Sixteen words of context would not help

Mutating a nanobody against a Plantactinospora cold-shock protein

A lone tryptophan sat on one strand of the target, a cold-shock protein from Plantactinospora, in a site bordered by loops rich in proline and aspartate. The binder was a nanobody, with three loops (CDR1 to CDR3) on a supporting framework.

Target sequence, possibly one domain of the protein: MGPAGKPPKDPTDRIPADTIGGWITRGGSGPCYGLVDDDGVEYALHGTGAGTLAVGTRVVATIGPAPADVDCGPGRPVQLRSVRRLT

Starting nanobody: QVQLVETGGGLVQPGGSLRLSCTASGFDSSGYAMTWYRQAPGKQRELVAVITSSGGWTNYTDSVRGRFTISRDNTKNMVYLQMNSLKPEDTAVYYCNVQRSDSWGQGTQVTVSS

A model of the two together, with the target as the first chain:
Amino acid sequence: MGPAGKPPKDPTDRIPADTIGGWITRGGSGPCYGLVDDDGVEYALHGTGAGTLAVGTRVVATIGPAPADVDCGPGRPVQLRSVRRLT
Amino acid sequence: QVQLVETGGGLVQPGGSLRLSCTASGFDSSGYAMTWYRQAPGKQRELVAVITSSGGWTNYTDSVRGRFTISRDNTKNMVYLQMNSLKPEDTAVYYCNVQRSDSWGQGTQVTVSS
């Protein structure tokens, strides 16, 4: 357990299988999306083939290293490998 | 270096209002999501509200939804939390943070008591 007042991003800050949960903040048909995770971290997602995601959709996404020459707007740049909507 | 300074806390009666301010310095906060957290004694710090870098999307923990409003003014490097209809269970130290960084301010105490 980390000490009180410290975010859960200590030395084990990679989530298993590089998975993040959060809400879509910039949507549309892609390939660029925005996401804010459960800890308030904003991501810029790049993913072809992920389809249409509406703003406010709760999702679980698997991510990987950002492509070198892609700018999907504000947030930590990552590759979107897969996405699943939660109800 | 990153500094976050929270102000605007105080002692209020139930049903009252407070407006908290977060002043960011040592970086340009306009490129980042910003959050408010709170921590009551003996409890873990919990997320209260989040606002995206542009301000175009916000979200709240369920217990404050409809009562608290997060906003930002990127020209002033500031983030706000308007707190209405305050309840005793809102008593906590409130912190702002940038993208869950390890840089935390001192926080501002909010005490809701009759």
């Amino acid at each position: 357990m980390g000490p009180a007042g410290k975010p859960p991003k200590d030395p084990t800050d990679r989530i298993p299988a590089d998975t993040i949960g959060g809400w879509i903040t910039r949507g549309g048909s892609g390939p660029c999306y925005g996401l804010v995770d459960d800890d308030g971290v904003e991501y810029a997602l790049h993913g072809t083939g992920a389809g249409t995601l509406a703003v406010g959709t709760r999702v679980v996404a698997t991510i990987g290293p950002a492509p070198a020459d892609v700018d999907c707007g504000p947030g930590r740049p990552v590759q979107l490998r897969s996405v699943r909507r939660l109800t | 270096q990153v500094q976050l300074v929270e102000t605007g806390g105080g002692l209020v009666q139930p049903g009252g209002s407070l407006r908290l301010s977060c002043t960011a310095s040592g970086f340009d906060s306009s490129g980042y999501a910003m959050t408010w957290y709170r921590q009551a004694p003996g409890k873990q710090r919990e997320l209260v509200a989040v606002i995206t870098s542009s301000g175009g999307w916000t979200n709240y923990t369920d217990s404050v939804r409809g009562r608290f409003t997060i906003s930002r003014d990127n020209t002033k490097n500031m983030v706000y939390l308007q707190m209405n209809s305050l309840k005793p269970e809102d008593t906590a130290v409130y912190y702002c943070n940038v993208q869950r960084s390890d840089s935390w301010g001192q926080g501002t105490q909010v005490t809701v008591s009759s």

All structures here were predicted, and every effect on binding was computed from them rather than measured. Residues are numbered sequentially along each chain, not by an antibody scheme.

In the starting model, the binder's Trp57 lay against that tryptophan, Trp23, and against target Thr25 and Val36. The binder's Thr52, Ser53 and Gln99 gathered around target Glu42, while its Tyr37, Leu47 and Arg100 met target Asp39. Each variant was made from the working design, meaning the best one so far.

1. G31R, in CDR1, matched the starting design in predicted binding. Neither the glycine nor the arginine kept a steady contact with the target, so the added positive charge had no evident partner. The mutation was not kept.

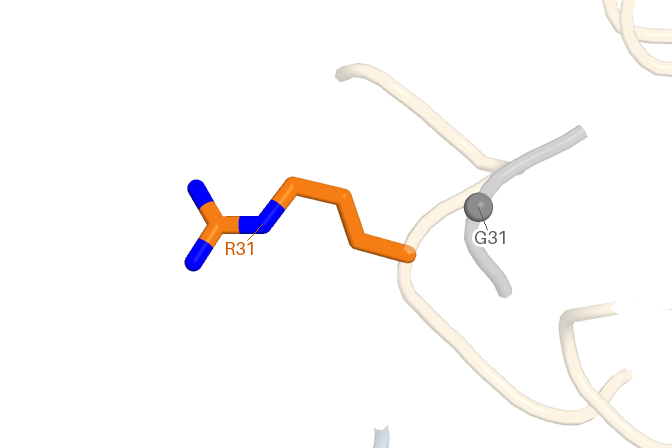
G31R, with no target residue near enough to draw; close-ups show old side chains in gray, new ones in orange and target residues in blue. Dashes in these pictures mark polar contacts in a single prediction; the text follows the consensus of the predictions, so the two can differ.

2. After S53G in CDR2, predicted affinity improved. Serine had hydrogen-bonded to target Glu42 through both side chain and backbone, and glycine kept only the backbone bond. However, the binder shifted, and its Gly31 gained a backbone-to-backbone hydrogen bond with target Gly75. Losing the side chain may have allowed a better seating. This became the working design.

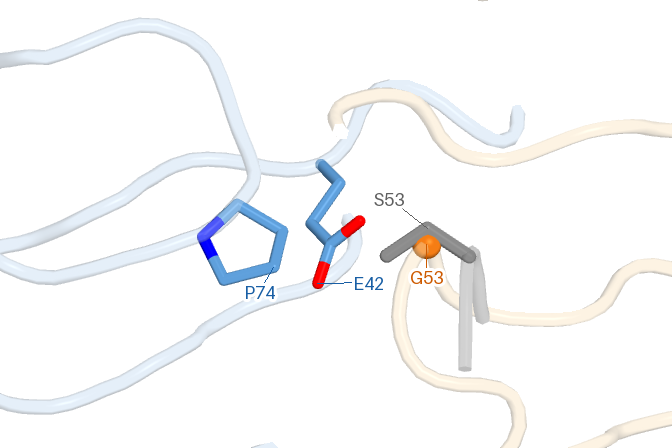
S53G, with target Glu42 and Pro74.

3. With Y32W in CDR1 and D102N in CDR3, predicted binding went up. The binder's Tyr32 had only grazed target Glu42, whereas the larger tryptophan lay against target Lys6, Pro7, Gly75 and Arg76. Position 102 had no steady contact before or after. The new packing was a plausible contributor, but neither mutation was tested alone. Both were carried forward.

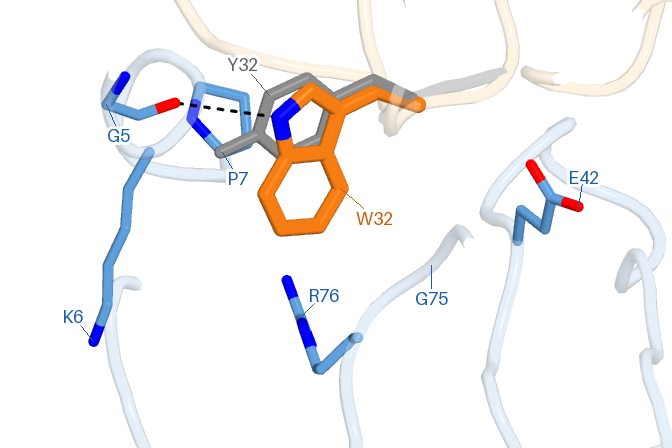
Y32W, with the old binder overlaid on the new pose, among target Lys6, Pro7, Glu42, Gly75 and Arg76.

4. R100F, in CDR3, was predicted to underperform the working design by a wide margin. Arginine had rested against target Asp39, and with phenylalanine the binder could not be placed reliably. An uncharged aromatic ring probably suited this acidic loop poorly.

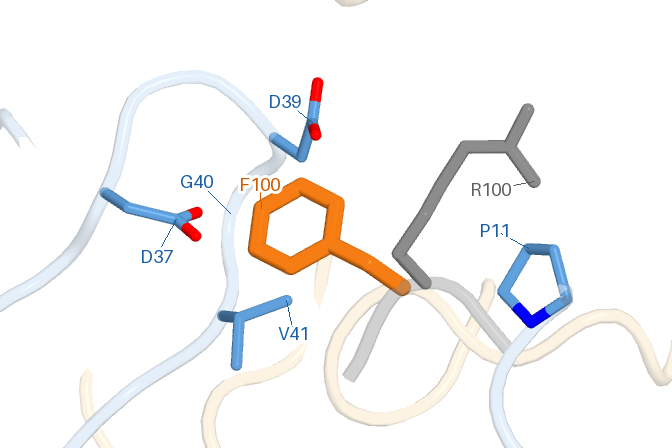
R100F, overlaid on the earlier pose, near target Pro11, Asp37, Asp39 and Val41.

5. Predicted affinity after G31V was sharply reduced. The backbone bond from the binder's Gly31 to target Gly75 disappeared, the binder moved, and valine only brushed target Glu42. Valine branches right beside the backbone, which may have hindered the close approach that bond required.

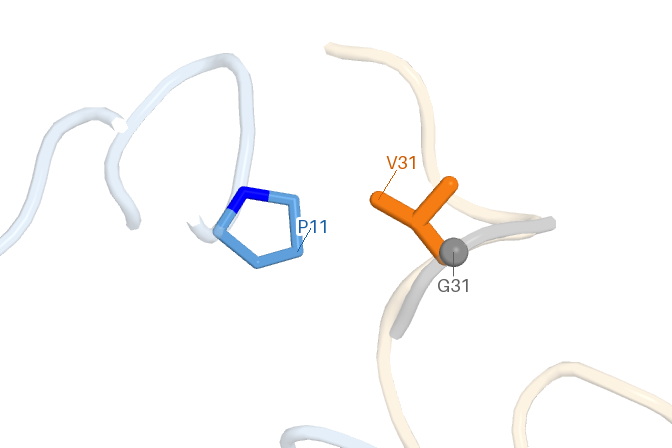
G31V, with the old binder overlaid on the new pose, near target Pro11.

6. When T52N was made in CDR2, predicted binding dropped steeply. Threonine had nestled against target Thr25 and Glu42, but in the shifted complex asparagine scarcely reached Thr25. Its polar amide was probably a poor substitute for threonine's compact, methyl-bearing shape.

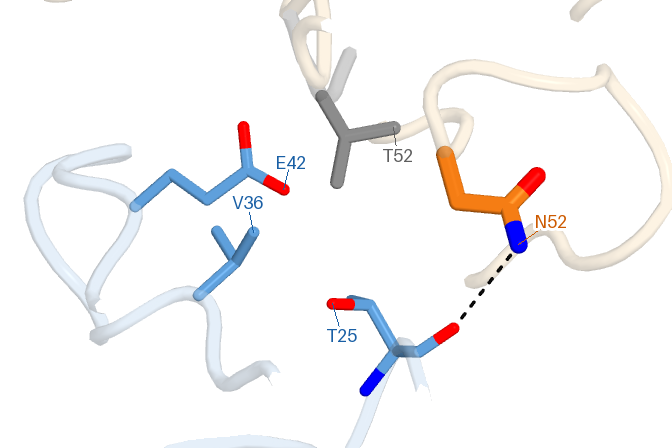
T52N, with target Thr25, Val36 and Glu42.

7. S101A, in CDR3, fell far behind the working design in the predictions. Neither residue held a steady target contact, yet the binder shifted. Its Trp57 gained packing with target Val55, while hydrogen bonds from its Gly31 to target Gly75 and its Gln99 to target Glu42 were lost. Direct contacts at position 101 did not explain this, though the serine hydroxyl may have helped shape the loop.

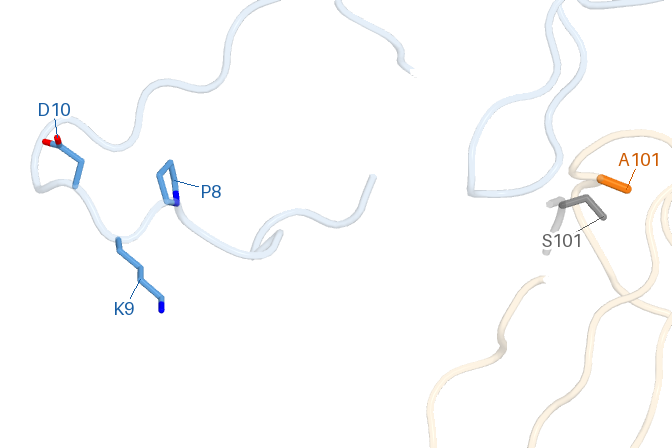
S101A, with target Pro8, Lys9 and Asp10.

8. After T52S, computed affinity was much lower. Threonine's packing against target Thr25 and Glu42 gave way to a complex with no dependable arrangement. Serine keeps the hydroxyl but lacks the methyl group, so this result, like the asparagine one, suggested that polarity alone was not enough here.

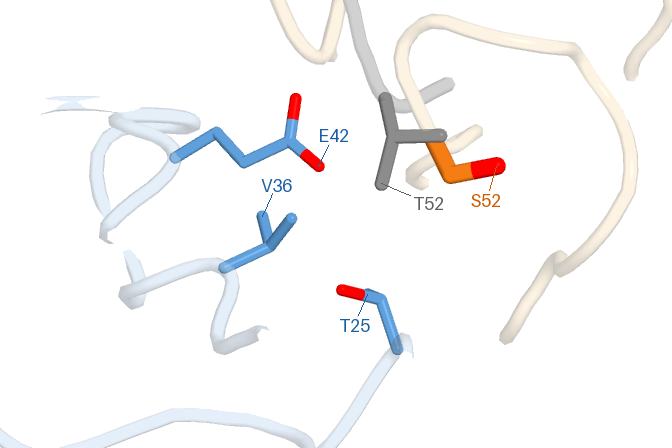
T52S, with target Thr25, Val36 and Glu42.

9. Making G31I sent predicted binding far down. Glycine had bonded to the backbone of target Gly75, while the isoleucine model was too uncertain to give contacts. Isoleucine shares valine's early branch, adding to the suspicion that bulk near this backbone was unwelcome.

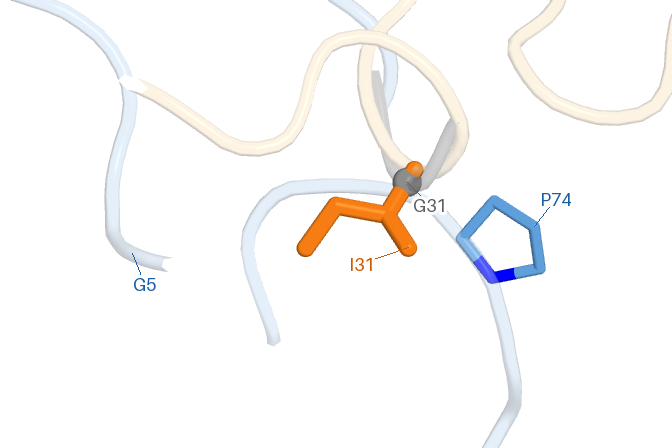
G31I, overlaid on the earlier pose, near target Gly5 and Pro74.

10. G31R, now alongside S53G, Y32W and D102N, was predicted to outperform the working design. Arginine preserved glycine's backbone bond with target Gly75 and added a salt bridge to target Asp71 and a hydrogen bond to the backbone of target Gly73. Elsewhere, the binder's Leu47 gained packing with target Asp39, and its Gln99 backbone bonded to target Thr12. The same mutation had made no clear difference in variant 1, so the intervening changes had probably brought it within reach of this loop. It was kept.

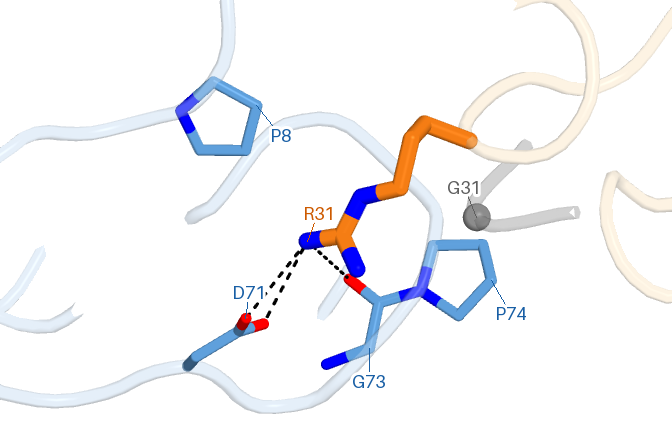
G31R, with target Pro8, Asp71, Gly73 and Pro74.

11. Modelled affinity after G53P and N102I was greatly reduced. In the working design, the binder's Gly53 backbone bonded to target Glu42, and its Asn102 now lay against target Asp13, bonding through both backbone and side chain. The variant had no trustworthy placement. Proline lacks a backbone NH and isoleucine lacks a polar side chain, so either could have been responsible.

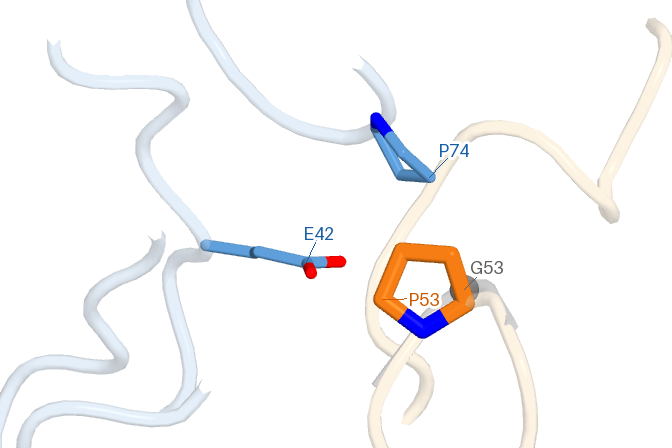
G53P, overlaid on the earlier pose, near target Glu42 and Pro74.

12. With R100P, predicted binding fell heavily. Arginine had lain against target Asp39 and Arg14, despite sharing the latter's charge, while proline barely reached target Arg76. The binder moved, its Trp32 losing contact with target Asp10 and Pro11, and its Val98 with Pro11. As with phenylalanine, losing a long, positive side chain may have mattered, and proline may also have bent CDR3.

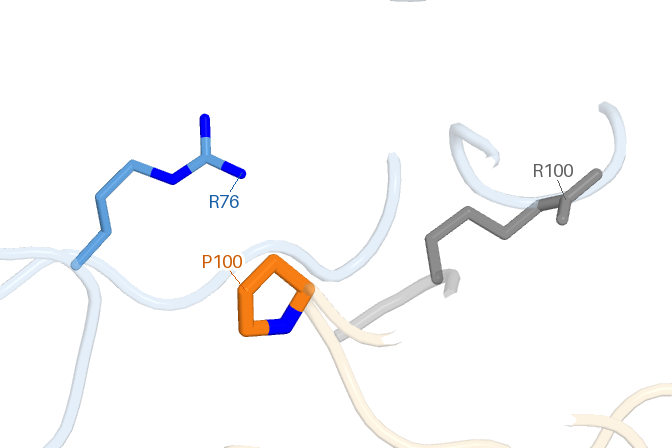
R100P, with the old binder overlaid on the new pose, near target Arg76.

13. S30K in CDR1 and Q99E in CDR3 together underperformed the working design in predicted binding. Position 30 skimmed target Pro74 either way. Glutamate kept glutamine's contacts with target Val41 and Glu42 and gained a salt bridge to target Arg76, but lost target Thr12 and brought a negative charge close to Glu42. The binder's Asn102 also stopped packing against target Asp13. Repulsion may have outweighed the new bridge, although the two mutations were not separated.

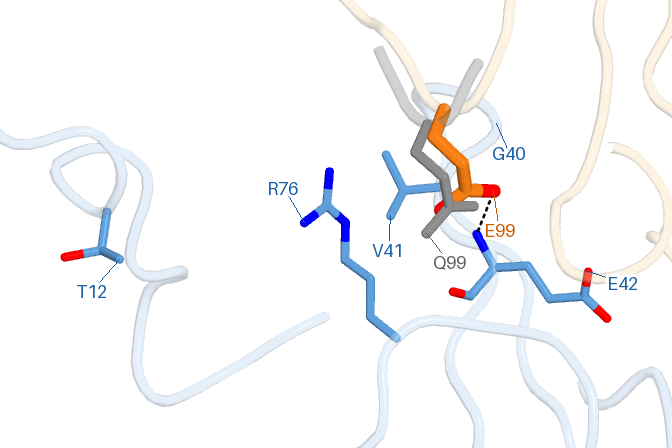
Q99E, with target Thr12, Val41, Glu42 and Arg76.

14. After R31Y and W32N in CDR1, expected affinity was far lower. The binder's Arg31 had held target Asp71, Gly73 and Gly75. Its Trp32 had by now spread across target Pro8 through Pro11 and Gly75, with a hydrogen bond to the Lys9 backbone. No reliable complex emerged, and the loss of charge could not be disentangled from the loss of the broad ring.

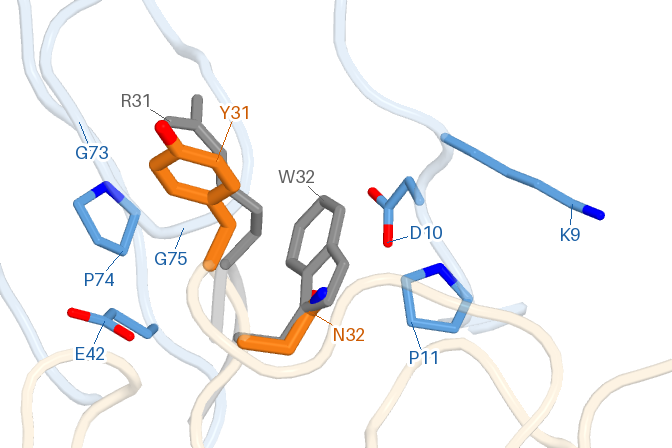
R31Y and W32N, overlaid on the earlier pose, near target Lys9 through Pro11, Glu42 and Gly73 through Gly75.

15. When R31Y was made alone, predicted binding again went down sharply. Tyrosine leaned on target Pro8 but made none of arginine's bonds to target Asp71, Gly73 and Gly75, and the binder's Asn102 lost its packing with target Asp13. One nonpolar contact apparently could not replace that polar network, even with the binder's Trp32 intact.

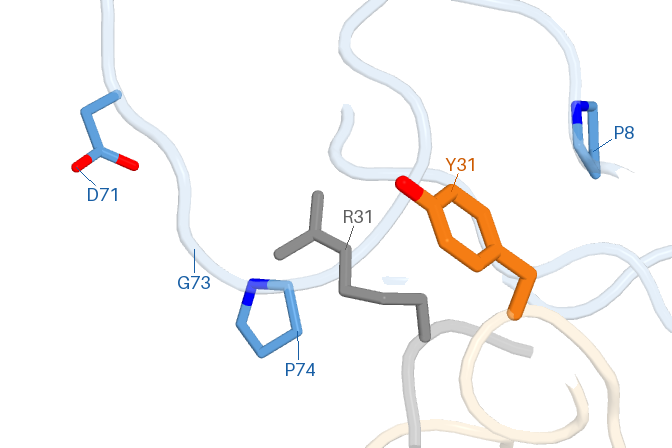
R31Y, with target Pro8, Asp71, Gly73 and Pro74.

16. S30V was predicted to underperform the working design. Serine had lightly touched target Pro74, and valine made no lasting contact. The binder's Phe27 and Trp32 gained packing with target Pro11 and Arg76 respectively, while its Leu47 lost target Asp39. These mixed changes did not clearly explain the decline.

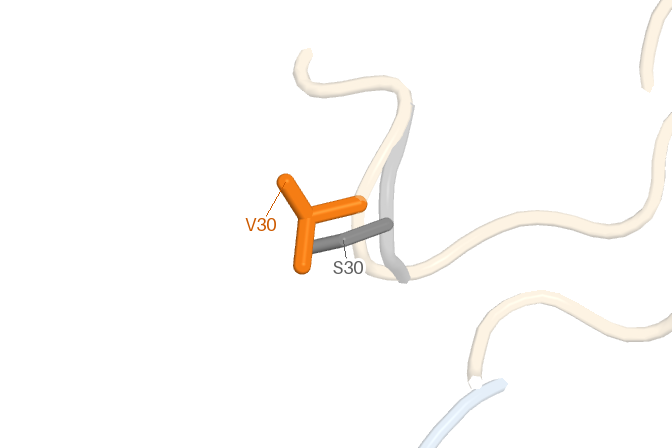
S30V, with no target residue near enough to draw.

The best design overall was variant 10, carrying G31R, Y32W, S53G and D102N. Its predicted binding was far better than that of the start, and its interface was modelled with confidence.

Final nanobody: QVQLVETGGGLVQPGGSLRLSCTASGFDSSRWAMTWYRQAPGKQRELVAVITGSGGWTNYTDSVRGRFTISRDNTKNMVYLQMNSLKPEDTAVYYCNVQRSNSWGQGTQVTVSS

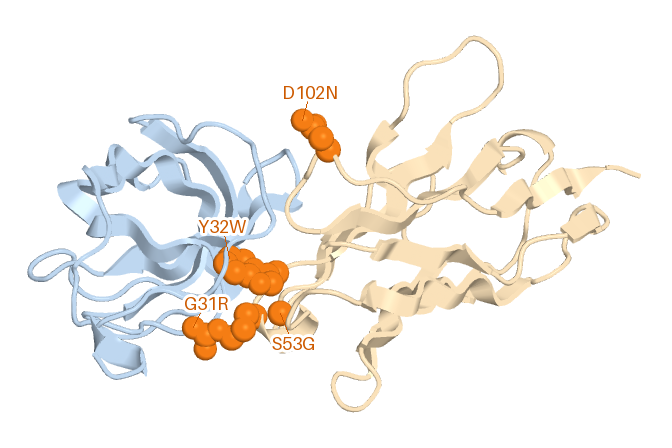
The whole final complex, with the target in pale blue, the binder in pale orange and the side chains that differ from the start as orange spheres.

Against the target's loops, the predictions favored arginine at binder position 31, reaching target Asp71 and Gly73 while its backbone bonded to Gly75. That benefit appeared only once the other three mutations were present. Two of those were favored as a pair: a broad tryptophan at 32, covering target Pro8 through Pro11, and a polar asparagine at 102, meeting target Asp13.

On the strands, the predictions favored threonine at binder position 52, glycine at 53 and, less certainly, neutral glutamine at 99, all around target Glu42. Beside them, arginine at 100 was preferred against target Asp39. The binder's Val50 and Trp57 supplied nonpolar packing near target Val36 and Trp23, and its Tyr37 and Leu47 met Asp39, though none of these four was varied.

The predictions argued against valine, isoleucine or tyrosine at binder position 31, serine or asparagine at 52, and phenylalanine or proline at 100. They also favored keeping the serines at 30 and 101, even though these had little or no direct contact with the target.